Scientist: The target is a bacterial plasmid stabilization protein: MKFRIEKSFARDVDKIYDKRVLKKLRTIISMFEKVETIYEIPHVKKMEGYNTYYRIKISDYRLGIEMISTKEAILVRFLHRKDIYKYFPRKKQK

The starting binder is an antibody Fv: VH: EVQLQQSGPELEKPGASVKISCMASGYTFTNYSMNWVKQSNGKSLEWIGNIFHVDGKIRYNQKFKDKATLTVDKSSSTAYMQLKSLTSEDSAVYYCARSFLFFKGFQELDYWGQGTSVTVSS VL: DIVMTQSPATLSVTPGDRVSLSCRASQSVDDDLHWYQQKSHESPRLLIKYNEQVNIPSRFSGSGSGSDFTLSINSVEPEDVGVYYCQNGYSTPLTFGSGTKLEIK

In silico complex, binder last:
Amino acid sequence: MKFRIEKSFARDVDKIYDKRVLKKLRTIISMFEKVETIYEIPHVKKMEGYNTYYRIKISDYRLGIEMISTKEAILVRFLHRKDIYKYFPRKKQK
Amino acid sequence: EVQLQQSGPELEKPGASVKISCMASGYTFTNYSMNWVKQSNGKSLEWIGNIFHVDGKIRYNQKFKDKATLTVDKSSSTAYMQLKSLTSEDSAVYYCARSFLFFKGFQELDYWGQGTSVTVSS
Amino acid sequence: DIVMTQSPATLSVTPGDRVSLSCRASQSVDDDLHWYQQKSHESPRLLIKYNEQVNIPSRFSGSGSGSDFTLSINSVEPEDVGVYYCQNGYSTPLTFGSGTKLEIK
């Protein structure tokens, strides 16, 4: 499965210093290259009320994902569970 | 398959500048950092710096901060390194090498270019 | 800067020998220690990251943590000739050892 990362994800990760969390995150990111569907990744859930947004539980953190197709994901946010739902997914109309 | 294709050998005079390219293919260029490594006399490996072009952050080894300039062109998936004010001490083989996207440890160099020889005439 | 010290500088062996290459860091690098093989006229190749093999023959293994690391080859083959480097991946600047040259008698 293909993935891309957003600048917001990179900035979120840059603020994390817990190496155990970062190692788990790296393991999950490596799985994106190997899996056929997002459901093969452990602790994934589709976000309620949305068709294309998912989150993956990593310790006390959440990896926010946007699926732009069945075979391509965008890594959007990586925030503590108490903060992720304030900022992801963003509800904006065009 | 991941490939890093570097530009060809350079022969330059002292005081000149050279710009080496590293064209990436077989992966999403923006998902990884690009590193540059100097190898002198077929032995010593020295890390020059890296660039993560999603956020544009560049990190230099302080030894090279006044020698090297790192840039990228996202549209061509190509990284560049310019070396200025060349001396005989800059004669070496220069490699590009890929590493993981965030720079908090975890900096193994998993794929390397073929190397670019730079020779500075005396 | 973290200084990486490798020993021995050169190791001359017979095919089938078991060998160990030492790498010592001047400070702890946790488990962020990586090994590369460079054959003559080639670029370095990542062999081992975090003491784990990377698409390489099972005769290669890495061990250690903190500041003392070992690359082991349990039965050397003629194709293993080259220079082996350890690398600090823990902190900037990334640093390499001076290498151990493995050669066949």

Where do they meet?

Colleague: Along the target's helices from Lys7 to Glu33, and a strand carrying Phe3 and Ile5. Binder residues are marked HC (heavy chain) or LC (light chain), numbered sequentially along each; unmarked residues are the target's. All structures and outcomes here are predicted, not measured.

Scientist: The first trial is HC G105Y, where glycine only grazes Lys19. What happens?

Colleague: The modelled interface improves, making this the working design. Tyrosine packs against Lys19 and Leu22 and hydrogen-bonds to Tyr17's backbone, probably filling space glycine leaves empty.

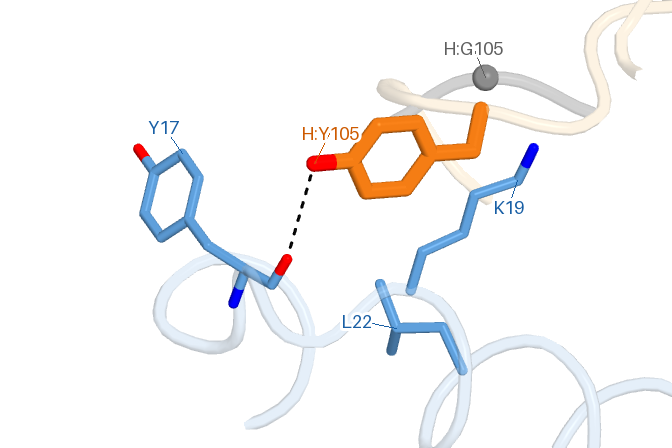
HC G105Y beside Tyr17, Lys19 and Leu22, with the old side chain gray, the new orange and target residues blue. Only one of the repeated predictions is pictured each time, with dashes for its possible hydrogen bonds; a bond that most other predictions lack is treated as absent in the text.

Scientist: And HC V54L, where valine rests against Ile5 and Lys7?

Colleague: It is predicted to be harmless, but isn't kept. Leucine makes the same contacts, apparently an equivalent hydrophobic fit.

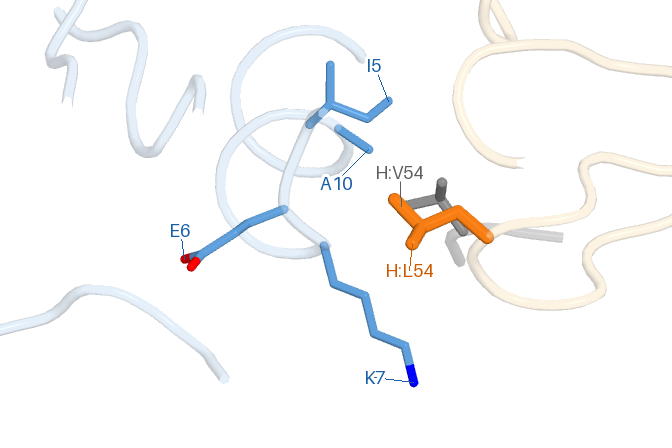
HC V54L beside Ile5 and Lys7.

Scientist: What about HC V54W, replacing that same valine?

Colleague: It is predicted to bind worse. Tryptophan reaches Glu6, Lys7, Ala10 and Ile5's backbone, but HC Lys57 loses its salt bridge to Asp14. The bulky ring may displace its loop.

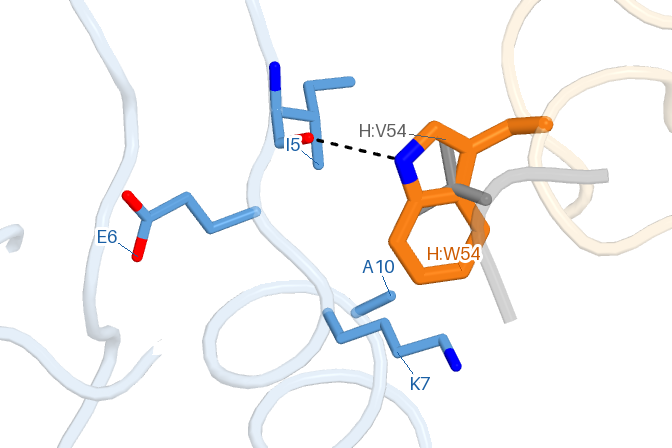
HC V54W beside Ile5, Glu6, Lys7 and Ala10.

Scientist: Next come HC Y32K, F106K and E108F with LC D30G. The originals respectively hydrogen-bond to Glu33; cover Lys19, Leu22, Lys23 and Arg26; pair with Arg26; and pair with Lys19.

Colleague: A large predicted loss. HC Lys32 pairs with Glu33, but both original salt bridges vanish, and HC Lys106 packs only against Lys23. Adding positive charge while removing acids probably suits this basic helix poorly.

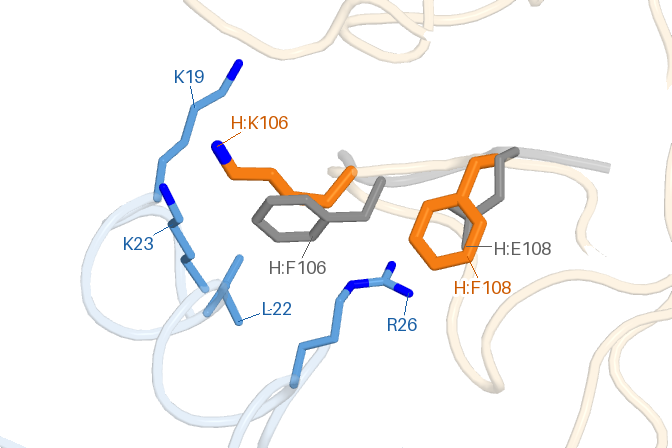
HC F106K and E108F beside Lys19, Leu22, Lys23 and Arg26.

Scientist: HC D55T, F100L, K104P and E108D? The old residues touch, in order, Lys7; Arg26 and Ile29; Tyr17 and the backbone around Asp14; and Arg26.

Colleague: Predicted binding hardly changes, so the working design stays. The backbone hydrogen bonds and Arg26 salt bridge go, perhaps offset by HC Thr55 meeting Ala10 and HC Pro104 meeting Leu22.

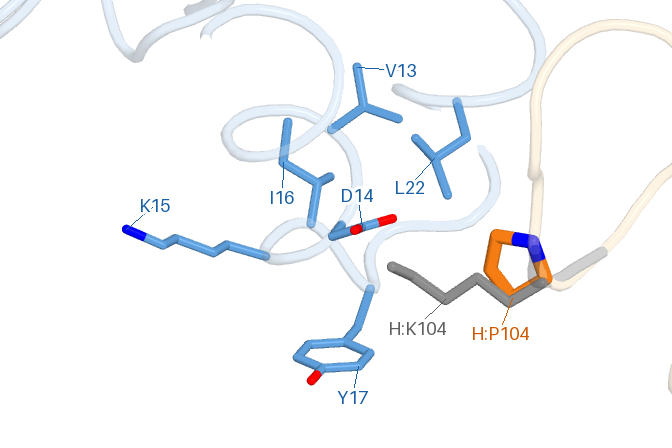
HC K104P beside Asp14, Tyr17 and Leu22.

Scientist: HC I58T, where isoleucine has no lasting target contact?

Colleague: Neutral in the calculation, and not adopted. Threonine also stays clear of the target.

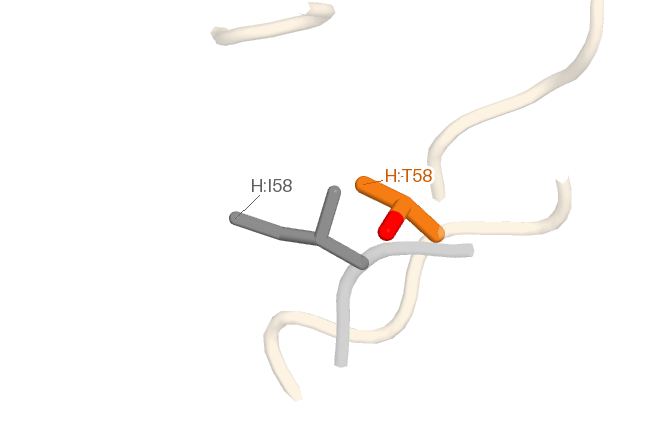
HC I58T, with no target residue close enough to draw.

Scientist: HC F100Q, where the ring lies against Arg26 and Ile29?

Colleague: The modelled interface deteriorates. Glutamine merely brushes Arg26 and leaves Ile29. Leucine retained Ile29 in the earlier combination, suggesting that hydrophobic contact matters here.

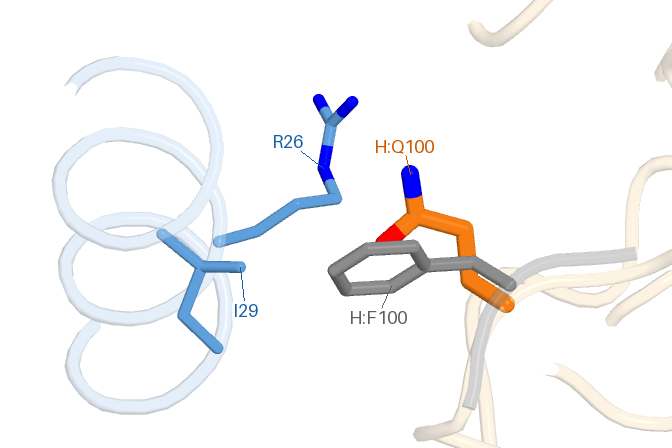
HC F100Q beside Arg26 and Ile29.

Scientist: Suppose HC V54L, D55T, K104P and E108D come together, changing the residues that meet Ile5, Lys7, the Val13 to Tyr17 stretch and Arg26?

Colleague: That is predicted to bind better, and all four enter the working design. HC Leu54 retains valine's contacts and HC Asp108 pairs with Arg26, while HC Thr55 and Pro104 make little or no contact. HC Phe100 now reaches Phe3 and Ser30, so the loop may sit better, though no single substitution can take credit.

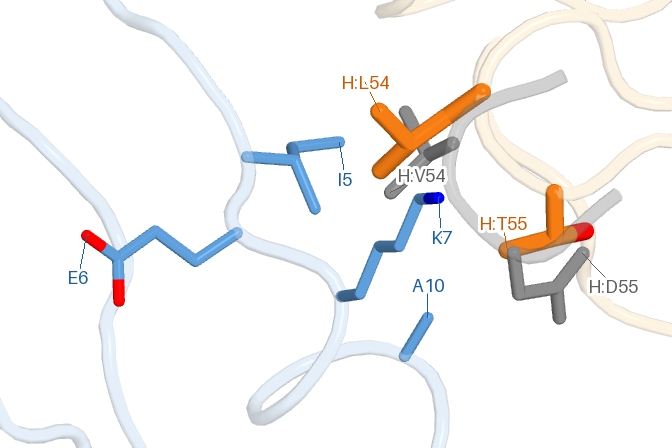
HC V54L and D55T beside Ile5, Lys7 and Ala10.

Scientist: And HC I58T on this background, with isoleucine still away from the target?

Colleague: Again predicted to be harmless, and again left out. No contacts change.

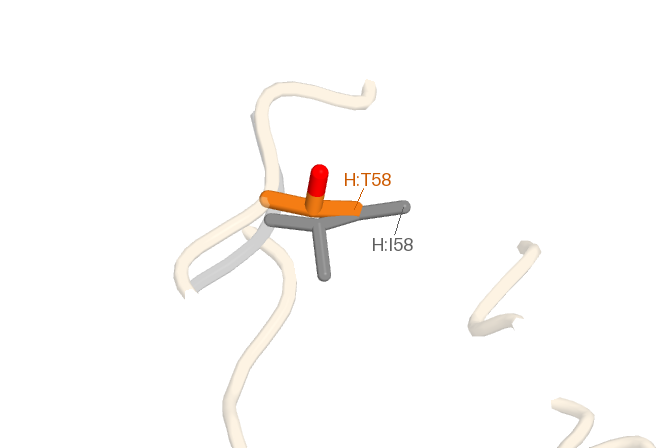
HC I58T, with no target residue within drawing range.

Scientist: HC F106Q, where phenylalanine spans Lys19, Leu22, Lys23 and Arg26?

Colleague: The calculation disfavors it. Glutamine keeps Lys23 and the backbone hydrogen bond to Arg26 but releases Lys19 and Leu22. A ring probably covers leucine and the lysine's carbon chain better.

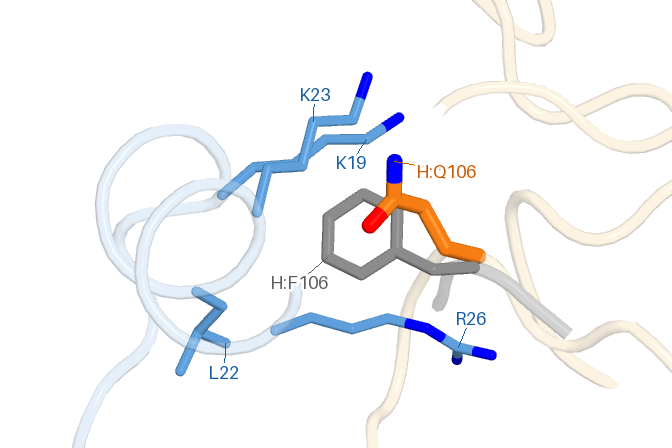
HC F106Q beside Lys19, Leu22, Lys23 and Arg26.

Scientist: HC H53P, where histidine makes no consistent contact?

Colleague: A predicted gain, carried into the working design. Proline doesn't engage the target either, though HC Leu101 picks up Phe3. It might stiffen its loop; the contacts don't really explain the result.

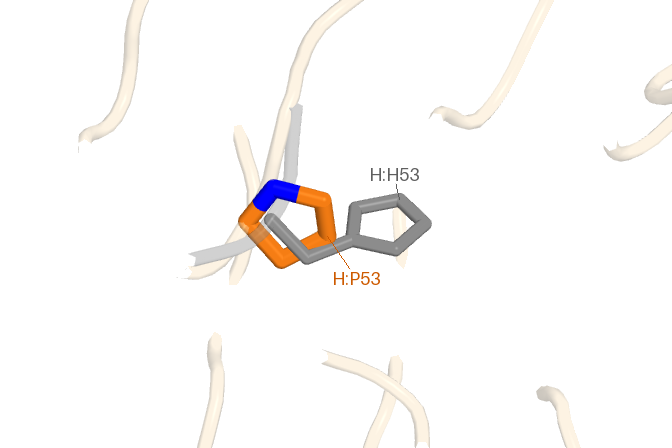
HC H53P, with no target residue near enough to show.

Scientist: HC L54P, F102I and D108L with LC Y90I? The originals meet Ile5 and Lys7; Phe9, Ala10 and Val13; Arg26; and Lys19.

Colleague: Predicted to bind far worse. The Arg26 salt bridge from HC position 108 disappears, and the other replacements only skim the target. Those combined losses are the likely cause.

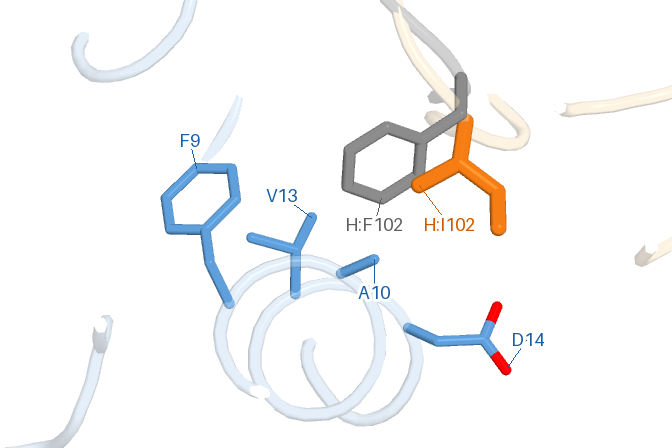
HC F102I beside Phe9, Ala10 and Val13.

Scientist: HC N31V, L101D and F106K with LC Y90D? These positions touch Phe3; Phe3, Arg26 and Ile29; the Lys19 to Arg26 helix face; and Lys19.

Colleague: Strongly disfavored by the calculation. The binder can't be placed reliably, so its new contacts are unknown. Putting charges into hydrophobic packing sites is plausibly costly.

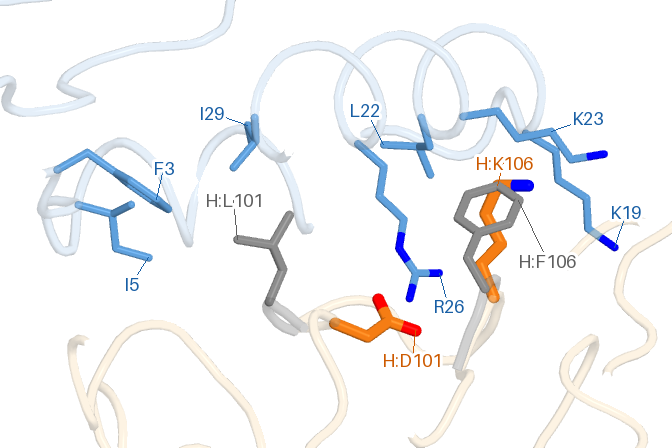
HC F106K and L101D with Phe3, Leu22, Arg26 and Ile29.

Scientist: HC F52L, F102V and F103W with LC D31Y? The first ring grazes Ile5, the second covers Phe9, Ala10 and Val13, and the third covers Val13, Leu22, Leu25 and Arg26. The aspartate pairs with Lys23.

Colleague: The modelled interface deteriorates sharply. HC Val102 touches Val13 and Leu22, but HC Trp103 and LC Tyr31 lose hold of the target. Tryptophan may be too large for that hollow, though it isn't tested alone.

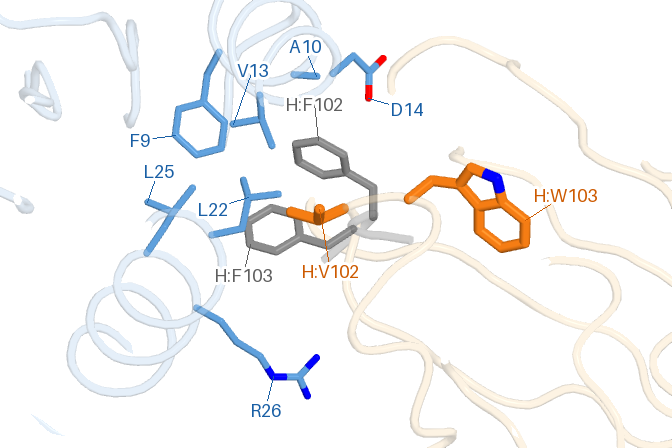
HC F102V and F103W with Phe9, Val13, Leu22 and Leu25.

Scientist: HC T28F and F106Q with LC D31E and Y90Q? Threonine brushes Phe3, phenylalanine covers the basic helix, aspartate pairs with Lys23, and tyrosine meets Lys19.

Colleague: Together they are predicted to be harmful. HC Phe28 gains Lys2, Phe3 and Arg4, apparently too little to offset the broken salt bridge and reduced packing around Lys19 and Leu22.

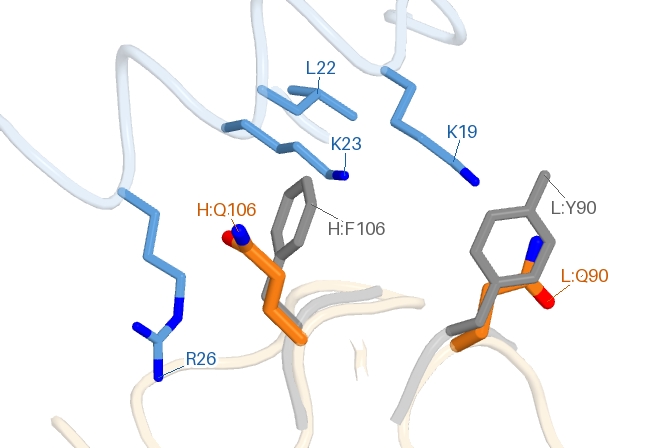
HC F106Q and LC Y90Q beside Lys19, Leu22, Lys23 and Arg26.

Scientist: HC Y32A, L54M and D108E with LC D32T? The HC residues meet Glu33; Ile5 and Lys7; and Arg26. LC Asp32 has no regular partner.

Colleague: A predicted loss. Methionine adds Glu6 and glutamate keeps Arg26, but the Glu33 hydrogen bond goes, as do the links from HC Lys57 to Asp14 and HC Phe106's backbone to Arg26. These polar losses may be responsible.

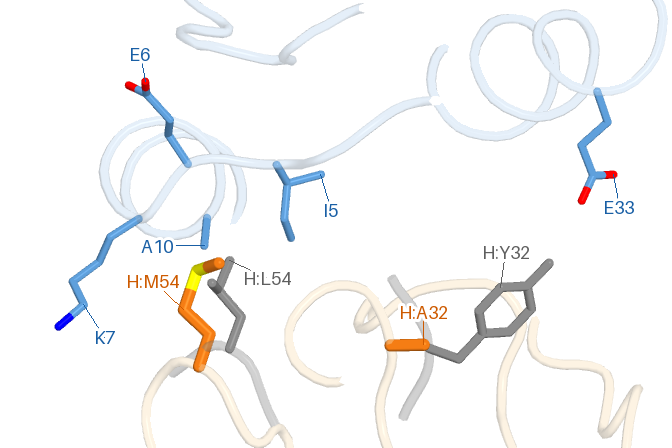
HC L54M and Y32A with Ile5, Lys7 and Glu33.

Scientist: And LC D32Y alone, replacing that unpartnered aspartate?

Colleague: Predicted binding is about the same, and it isn't retained. Tyrosine leans on Lys23, seemingly adding little.

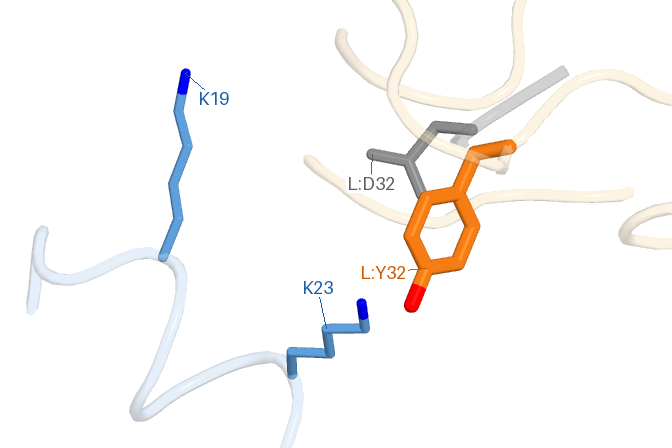
LC D32Y beside Lys19 and Lys23.

Scientist: HC L54M, F100V, L101V and F103I? The first position meets Ile5 and Lys7, the next two share Phe3, Arg26 and Ile29, and the fourth covers Val13, Leu22, Leu25 and Arg26.

Colleague: This is predicted to bind far worse. HC Val100 keeps only Arg26, HC Val101 disengages, and HC Ile103 loses Val13. Smaller, beta-branched side chains probably lack the reach, despite being hydrophobic.

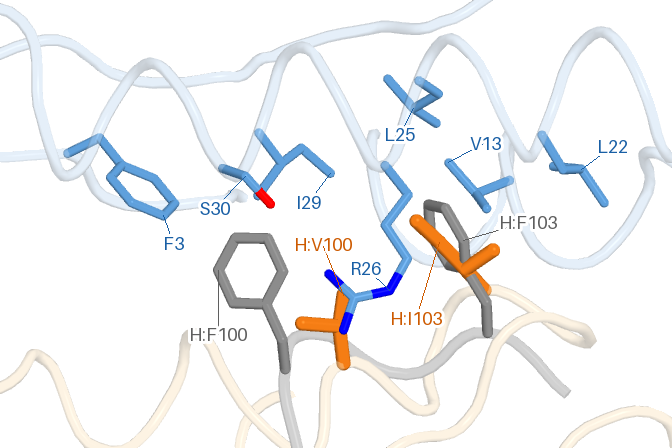
HC F103I and F100V with Val13, Leu25, Arg26 and Ile29.

Scientist: Which design comes out best overall?

Colleague: The one carrying HC H53P, V54L, D55T, K104P, G105Y and E108D. It is predicted to bind far better than the start, with a confidently modelled interface: VH: EVQLQQSGPELEKPGASVKISCMASGYTFTNYSMNWVKQSNGKSLEWIGNIFPLTGKIRYNQKFKDKATLTVDKSSSTAYMQLKSLTSEDSAVYYCARSFLFFPYFQDLDYWGQGTSVTVSS VL: DIVMTQSPATLSVTPGDRVSLSCRASQSVDDDLHWYQQKSHESPRLLIKYNEQVNIPSRFSGSGSGSDFTLSINSVEPEDVGVYYCQNGYSTPLTFGSGTKLEIK

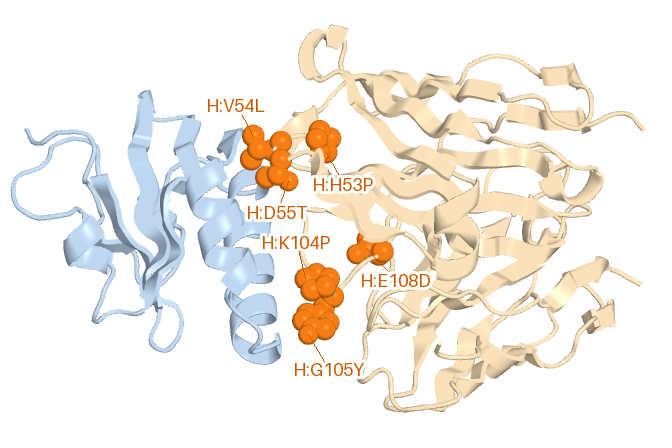
The final complex, with the target pale blue, the binder pale orange and side chains that differ from the start as orange spheres.

Scientist: So what does this target want from a binder?

Colleague: The predictions favor large hydrophobic side chains on the third HC binding loop: HC Phe100 and Leu101 over Phe3 and Ile29, HC Phe102 and Phe103 around Val13, and HC Tyr105 and Phe106 against Lys19 and Leu22. Single substitutions support HC positions 100, 105 and 106; the others rest on combinations.

Around that core, they favor acids at HC 108 and LC 31 facing Arg26 and Lys23, HC Tyr32 facing Glu33, and HC Lys57 facing Asp14, plus proline at HC 53 and valine or leucine at HC 54. They disfavor tryptophan at HC 54, glutamine in place of the rings at HC 100 or 106, and combinations that shrink the core, charge it or strip away its surrounding salt bridges.